# Fitting a nanobody to a Streptococcus minor capsid protein

How can one binder satisfy exposed backbone, nonpolar side chains and acidic groups at once? This site on a Streptococcus minor capsid protein offered all three, and any polar group stripped of water would need a new partner. The structures and outcomes described here came from a prediction model, and real binding may differ.

Target sequence: MIDKRMLVDTAIIKKRIGIDEWGKETFGGDLYIDPCRFDESTSHVQSQKSGKSKNRTDQFAGVLYIDTDYCNFEIDRSYIDGKLIVDNQEYIIVKIIPNRHPISKRILTYEIEVI

Starting nanobody: EVQLVESGGGVVQPGGSLRLSCAASGFLLRNQPLYWYRQAAGIERELIASIGYNDITKYVDSVKGRFTISRDNSENTMYLQMNSLRAEDTGLYYCAKLLSGVIVDIDNPPEEFLVWGQGTLVTVSS

In silico complex, binder last:
């Protein structure tokens, strides 16, 4: 569970459900989460081994942290390629990590990585 | 605890103005969708104005051009400026926010997925 004092954000998540007749992506209803926490990535571009290039550009834009006390809806893999809206910015969901209690196996938090 | 408290209602003559306030506690109004509803006697509560997460505002036709929704994040308060009031604007005015963890159409949420204030009465009469 996440310390409530760290939950200062509001997020909207949309599931990608199809493509319209013009070839544009369409999205389902809005999953609204308040409060939550969104951390923008400030990751440095990293060099690779072998003394090659030191810089890369493939970073996540951020991570959304959801405490299931504030979201009883189960967020599954069908939300990958969906849309995240936070701080008036739109992101694409690329990874969903459920964190479970080690004994009860109940999902305690989600970590949702976006670009 | 999440609470919304409306104020600013009263009696006003046709053509007059009122400014309603919706003070929020237990959460921040910043960057979330918020709503004004009204209910006239004998009628279902109706959505009249909304402000989206991106501050885009929407209004029903009957109030468009006369009412303005806004929010002040520093005061954690939403407002409804009502101008050119008419007798048919008489009713109980509510502010509302979404419950967390629900899937809705944010532009037209079902009332069961909203957290409501207590309402403030606006009476427009000569």
């Amino acid at each position: 569970m996440i310390d409530k004092r760290m939950l200062v954000d509001t997020a909207i998540i949309k599931k990608r459900i199809g493509i319209d007749e013009w070839g544009k992506e369409t999205f389902g209803g809005d999953l609204y989460i308040d409060p939550c926490r969104f951390d923008e990535s400030t990751s440095h571009v990293q060099s690779q081994k072998s003394g090659k290039s030191k810089n890369r550009t493939d970073q996540f834009a951020g991570v959304l942290y959801i405490d299931t006390d504030y979201c009883n809806f189960e967020i599954d893999r069908s939300y990958i390629d969906g849309k995240l809206i936070v701080d008036n910015q739109e992101y694409i969901i690329v990874k969903i990590i459920p964190n479970r209690h080690p004994i009860s196996k109940r999902i305690l938090t989600y970590e949702i990585e976006v670009i | 605890e999440v609470q919304l408290v409306e104020s600013g209602g009263g009696v006003v003559q046709p053509g007059g103005s009122l400014r309603l306030s919706c003070a929020a506690s237990g959460f921040l109004l910043r960057n979330q969708p918020l709503y004004w509803y009204r209910q006239a006697a004998g009628i279902e509560r109706e959505l009249i104005a909304s402000i989206g997460y991106n501050d885009i505002t929407k209004y029903v036709d009957s109030v468009k051009g006369r009412f303005t929704i806004s929010r002040d994040n520093s005061e954690n308060t939403m407002y409804l400026q009502m101008n050119s009031l008419r007798a048919e604007d008489t009713g109980l005015y509510y502010c509302a926010k979404l419950l967390s963890g629900v899937i809705v159409d944010i532009d037209n949420p079902p009332e069961e997925f909203l957290v409501w204030g207590q309402g403030t009465l606006v009476t427009v009469s000569s």

Residues were numbered sequentially along each chain, without an antibody numbering scheme.

## 1. Q32S and I106V

In the binder, CDR1 Gln32 lay against target Thr10 and Tyr32 and hydrogen-bonded to Tyr32 and Asp34, while CDR3 Ile106 touched target Ile12 and Asp30. The substitutions were predicted to improve binding, and this became the running best.

Ser32 kept both hydrogen bonds and Val106 still held Asp30, although some packing and binder Asn31's bond to target Asp87 disappeared. The contacts did not explain the gain.

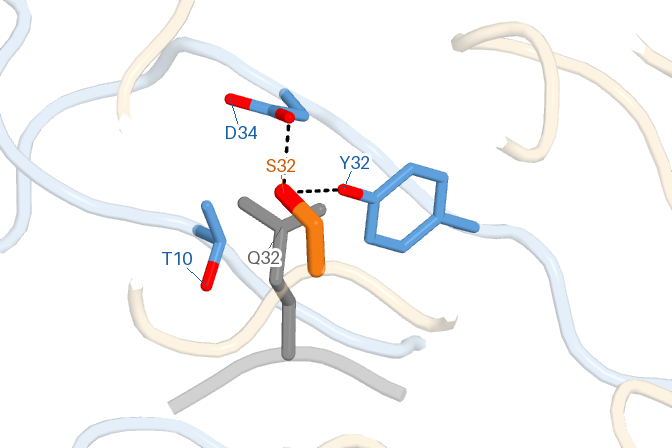
Q32S beside target Thr10, Tyr32 and Asp34, with the old side chain gray, the new orange and the target's residues blue. Each close-up shows one of several predicted models, with close polar atoms joined by dashes; the text counts only contacts that most of the models share.

## 2. Y53W and G101Y

CDR2 Tyr53 rested on target Ile12, Ile85 and Val86 and bonded to Asp87's backbone; CDR3 Gly101 paired backbones with target Tyr32. With these substitutions, the modelled hold loosened sharply.

Trp53 lost the Asp87 bond. Tyr101 reached target Ile33, Ile66, Tyr70 and Cys71, but binder Ser32 and Lys97 let go of target Asp34. Added bulk may have displaced that polar network.

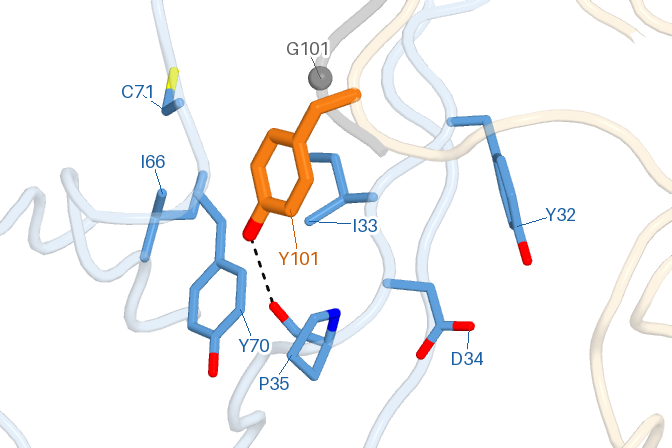
G101Y among target Tyr32, Ile33, Asp34 and Tyr70.

## 3. S32Q and T57L

Binder Ser32 hydrogen-bonded to target Tyr32 and Asp34, while CDR2 Thr57 had no lasting partner. This pair was expected to weaken binding.

Gln32 regained its original packing, and Leu57 stayed out of contact. Alongside the first trial, this suggested a preference for serine, though neither trial isolated it.

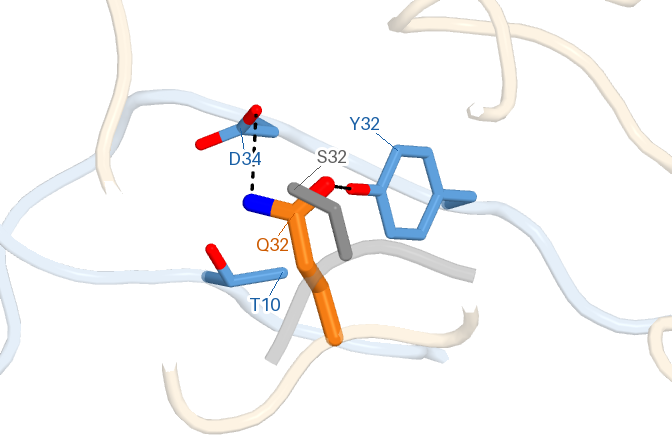
S32Q beside target Thr10, Tyr32 and Asp34.

## 4. G26W and Y53N

CDR1 Gly26 made no steady contact, whereas binder Tyr53 covered the target's Ile12 and Ile85 patch. When the binder took on both substitutions, the computed result was weaker binding.

Trp26 grazed target Lys4, and Asn53 retained only Ile12. A small polar amide probably covered that greasy patch poorly.

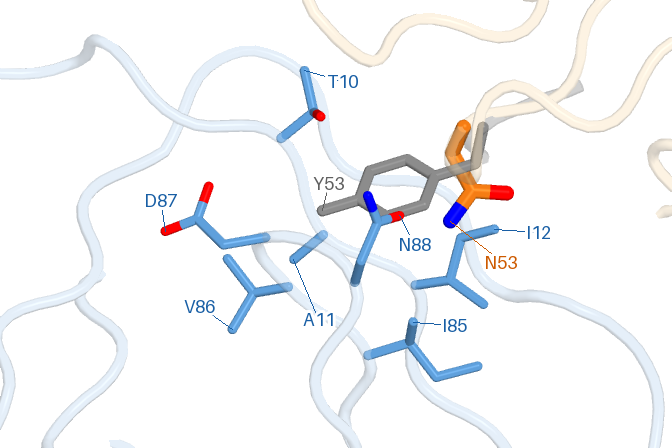
Y53N facing target Ile12, Ile85, Val86 and Asp87.

## 5. N31Q and L99Y

CDR1 Asn31 brushed target Thr10, and CDR3 Leu99 skimmed target Tyr32. With both replaced, the predicted grip slackened.

Gln31 added faint contact with target Asp87 and Asn88, and Tyr99 remained peripheral. Such marginal contacts left the loss unexplained.

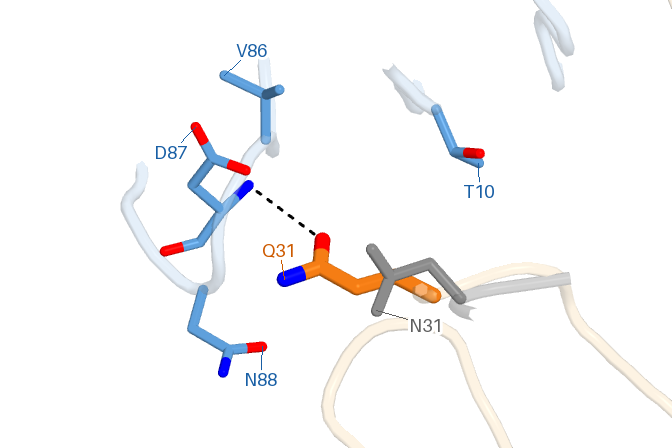
N31Q near target Thr10, Asp87 and Asn88.

## 6. P33E and S100P

CDR1 Pro33 leaned on target Tyr32, and CDR3 Ser100 hydrogen-bonded to the backbones of target Asp34 and Tyr70. These substitutions were expected to weaken binding greatly.

No reliable bound arrangement emerged. Proline lacks serine's hydroxyl, and glutamate brought negative charge toward an acidic site, so either could have been responsible.

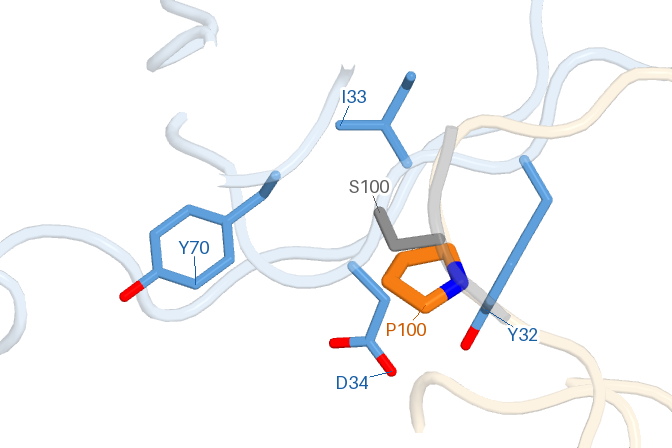
S100P laid onto the earlier pose, near target Asp34 and Tyr70.

## 7. L99Y, S100K and V106T

Within CDR3, Leu99 grazed target Tyr32, Ser100 bonded to target backbone, and Val106 held target Asp30. The predicted result of replacing all three was a severe loss of binding.

The model could not place the binder with confidence. Lysine may have been too long for serine's niche, despite its complementary charge.

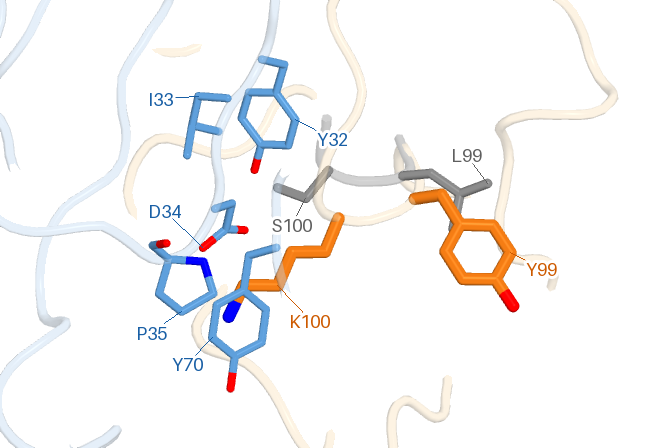
S100K and L99Y laid onto the earlier pose, near target Tyr32, Asp34 and Tyr70.

## 8. S32Q, Y53I and I103E

Binder Ser32 bonded to target Tyr32 and Asp34, binder Tyr53 covered the Ile12 patch, and CDR3 Ile103 nestled against target Gly29, Leu31 and Phe73. With these substitutions, the computed hold became far looser.

The complex had no dependable geometry. Burying glutamate's charge among nonpolar residues was a plausible cause, though not tested alone.

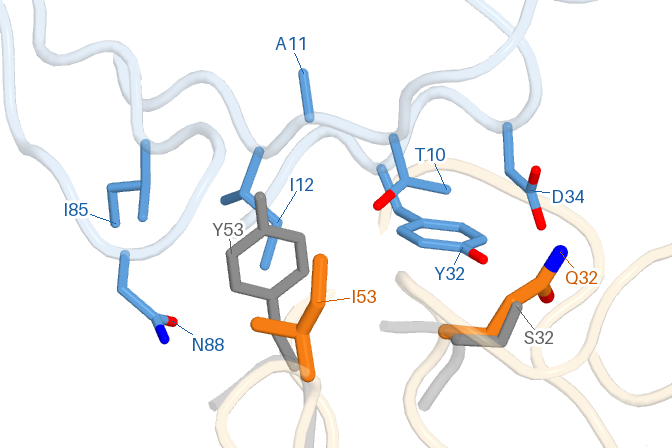
Y53I and S32Q laid onto the earlier pose, near target Ile12, Tyr32, Asp34 and Ile85.

## 9. G101I and V102M

Binder Gly101 and Val102 both made backbone hydrogen bonds to target Tyr32. Replacing them was expected to weaken binding drastically.

The binder's placement became uncertain. A branched side chain in place of glycine probably obstructed the close approach of the backbones.

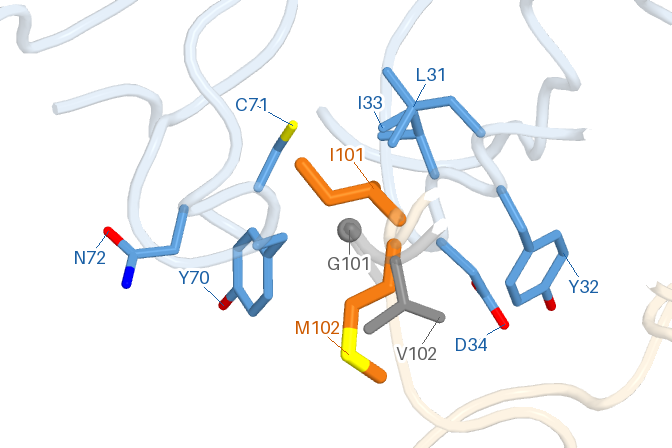
G101I and V102M laid onto the earlier pose, near target Tyr32, Tyr70 and Asn72.

## 10. V102Y and I103L

Binder Val102 paired with target Tyr32's backbone, and its neighbor Ile103 touched target Gly29, Leu31 and Phe73. Taking on both substitutions improved predicted binding, giving a new running best.

Tyr102 traded its backbone bond for packing and a hydrogen bond with target Asn72, while Leu103 met target Gly29, Asp30 and Phe73. Binder Tyr53 and Ser100 also gained contacts with target Tyr32. The benefit may have come from the loop settling differently as a whole.

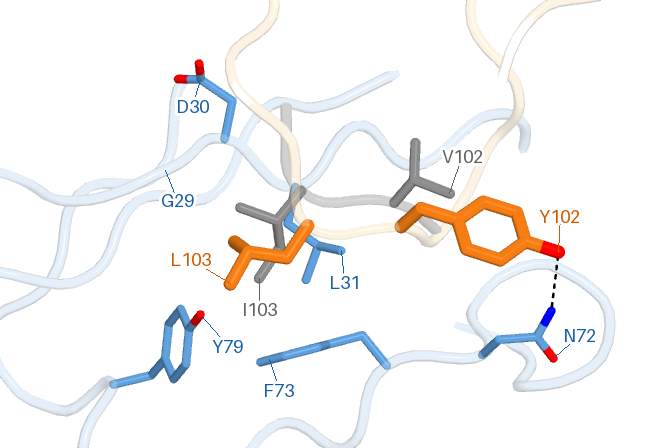
I103L and V102Y beside target Gly29, Asp30, Asn72 and Phe73.

## 11. P33D, L99T and S100I

Binder Pro33 rested on target Tyr32, which binder Leu99 only brushed; Ser100 now bonded to the backbones of target Tyr32, Asp34 and Tyr70. With all three replaced, the modelled hold weakened dramatically.

No trustworthy complex formed. As in trial 6, an acid at position 33 accompanied the loss of the hydroxyl at 100, leaving two likely causes entangled.

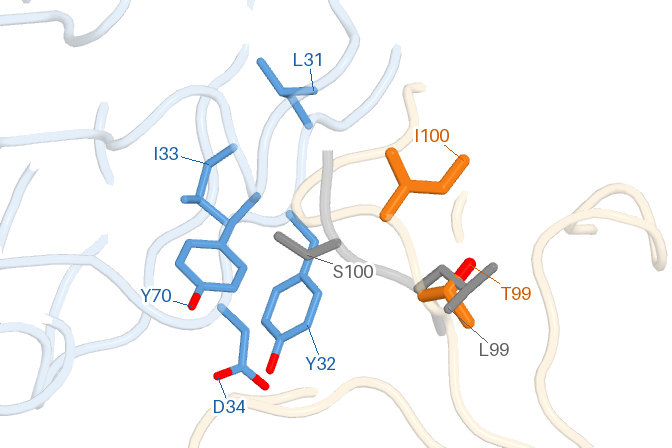
S100I and L99T laid onto the earlier pose, near target Tyr32, Asp34 and Tyr70.

## 12. P33W and Y53L

Binder Pro33 touched target Tyr32, while Tyr53 spread across the nonpolar patch and hydrogen-bonded to target Thr10 and Asp87. The pair was expected to reduce binding.

Trp33 reached target Ile12 and Tyr32, but Leu53 kept only Thr10 and Ile12. Binder Asn54 gained target Asn88, while Ser32 and Ser100 lost their bonds to target Tyr32. The large indole may have crowded its neighbors.

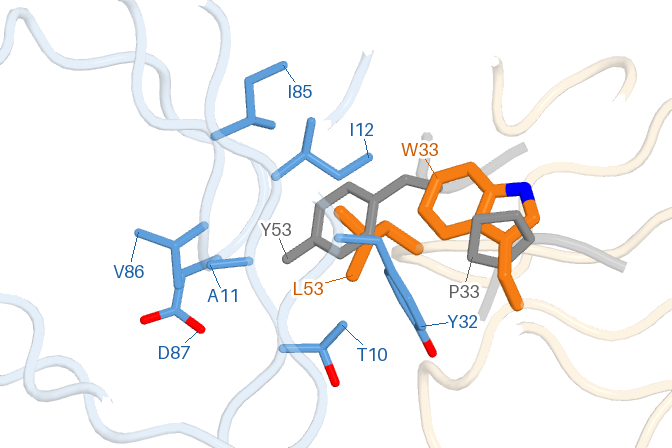
Y53L and P33W beside target Thr10, Ile12, Tyr32 and Ile85.

## 13. L29S, P33L and Y53L

CDR1 Leu29 had no stable partner, binder Pro33 met target Tyr32, and Tyr53 covered the Ile12 patch. The computed result of these substitutions was stronger binding, and they entered the running best.

Ser29 hydrogen-bonded to target Thr10 and Asp34, Leu33 held Tyr32 through packing and a backbone bond, and Leu53 touched Thr10, Ile12 and Ile85. Binder Arg30 gained salt bridges to target Asp9 and Asp87. Trial 12 shared Y53L and lost the same bonds to Tyr32, so the difference pointed to positions 29 and 33.

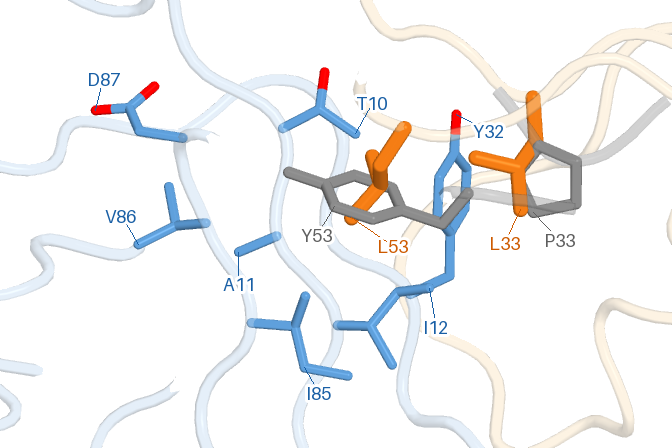
Y53L and P33L beside target Thr10, Ile12, Tyr32 and Ile85.

## 14. N31L and G101M

Binder Asn31 lay against target Thr10, and Gly101 now made backbone bonds with target Tyr32, Tyr70, Asn72 and Phe73. With both replaced, the predicted hold loosened severely.

The model found no convincing arrangement. Like the other Gly101 variants, this suggested too little room for a side chain, although each carried a second substitution.

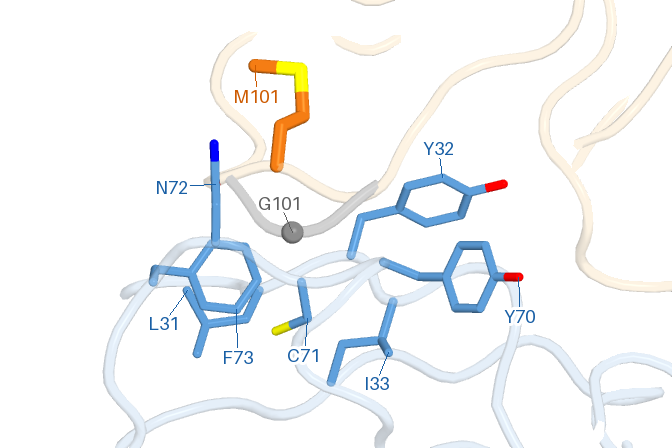
G101M laid onto the earlier pose, near target Tyr32, Tyr70, Asn72 and Phe73.

## 15. L53H and L103W

Binder Leu53 contacted target Thr10, Ile12 and Ile85; binder Leu103 contacted target Gly29, Asp30, Leu31 and Phe73. These substitutions were expected to weaken binding greatly.

His53 left both isoleucines. Trp103 extended to target Lys15, Gly28 and Tyr79, but binder Arg30 lost target Val8 and Asp9. Wider contact at one end apparently could not repay losses elsewhere.

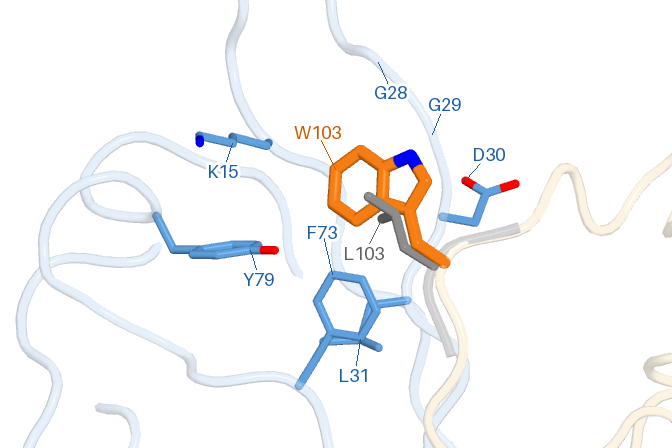
L103W among target Lys15, Leu31, Phe73 and Tyr79.

## 16. L53I and N54D

In CDR2, Leu53 covered the nonpolar patch and Asn54 hydrogen-bonded to target Asn88. Adopting both substitutions left predicted binding about the same, so the running best stood.

Ile53 kept the patch and added target Ala11; Asp54 held Asn88 but lost the bond to its backbone. Similar sizes probably preserved the fit.

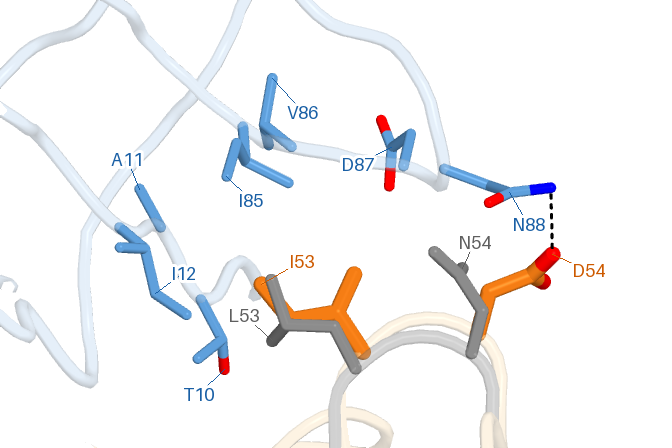
L53I and N54D beside target Ile12, Ile85 and Asn88.

## 17. R30F and L103F

CDR1 Arg30 bonded to target Val8's backbone and bridged Asp9 and Asp87, while binder Leu103 sat against target Leu31 and Phe73. With two phenylalanines, the modelled grip became much weaker.

Phe30 merely grazed Val8, and Phe103 exchanged Phe73 for target Tyr79. Losing the salt bridges probably mattered, as may the extra bulk at 103.

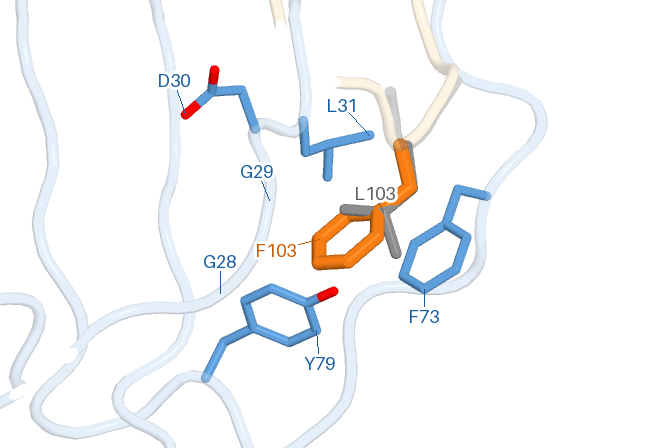
L103F among target Leu31, Phe73 and Tyr79.

## What the target asked of a binder

The best design came from trial 13 and carried L29S, Q32S, P33L, Y53L, V102Y, I103L and I106V. It was predicted to bind far better than the start, with a confidently modelled interface.

Final nanobody: EVQLVESGGGVVQPGGSLRLSCAASGFLSRNSLLYWYRQAAGIERELIASIGLNDITKYVDSVKGRFTISRDNSENTMYLQMNSLRAEDTGLYYCAKLLSGYLVDVDNPPEEFLVWGQGTLVTVSS

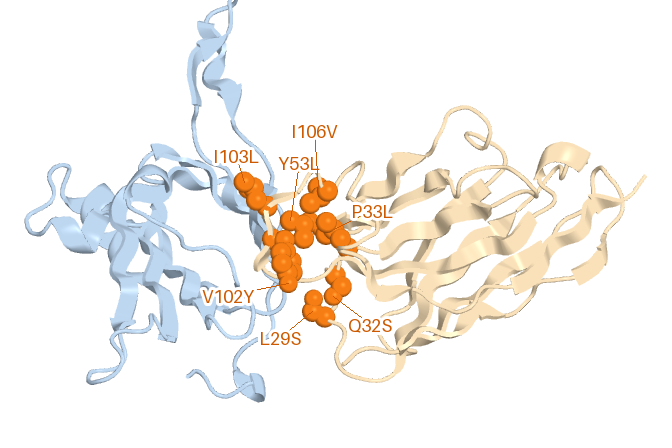
The final complex, with the target pale blue, the binder pale orange and side chains that differ from the start as orange spheres.

The predictions favored a CDR3 that paired with the target's backbone, using serine's small hydroxyl at 100 and glycine at 101. Beside these, they favored tyrosine at 102 against target Asn72 and a medium aliphatic side chain at 103 against target Leu31 and Phe73.

In CDR1, they favored serines at 29 and 32 bonding to target Asp34, arginine at 30 for the nearby acids, and leucine at 33 against target Tyr32. In CDR2, position 53 suited leucine or isoleucine over target Ile12 and Ile85.

Because substitutions always came in groups, these preferences remained inferences. On that evidence, the things to avoid were replacing Arg30, Ser100 or Gly101, placing acids or large aromatic rings at 33 or 103, and putting asparagine or histidine at 53.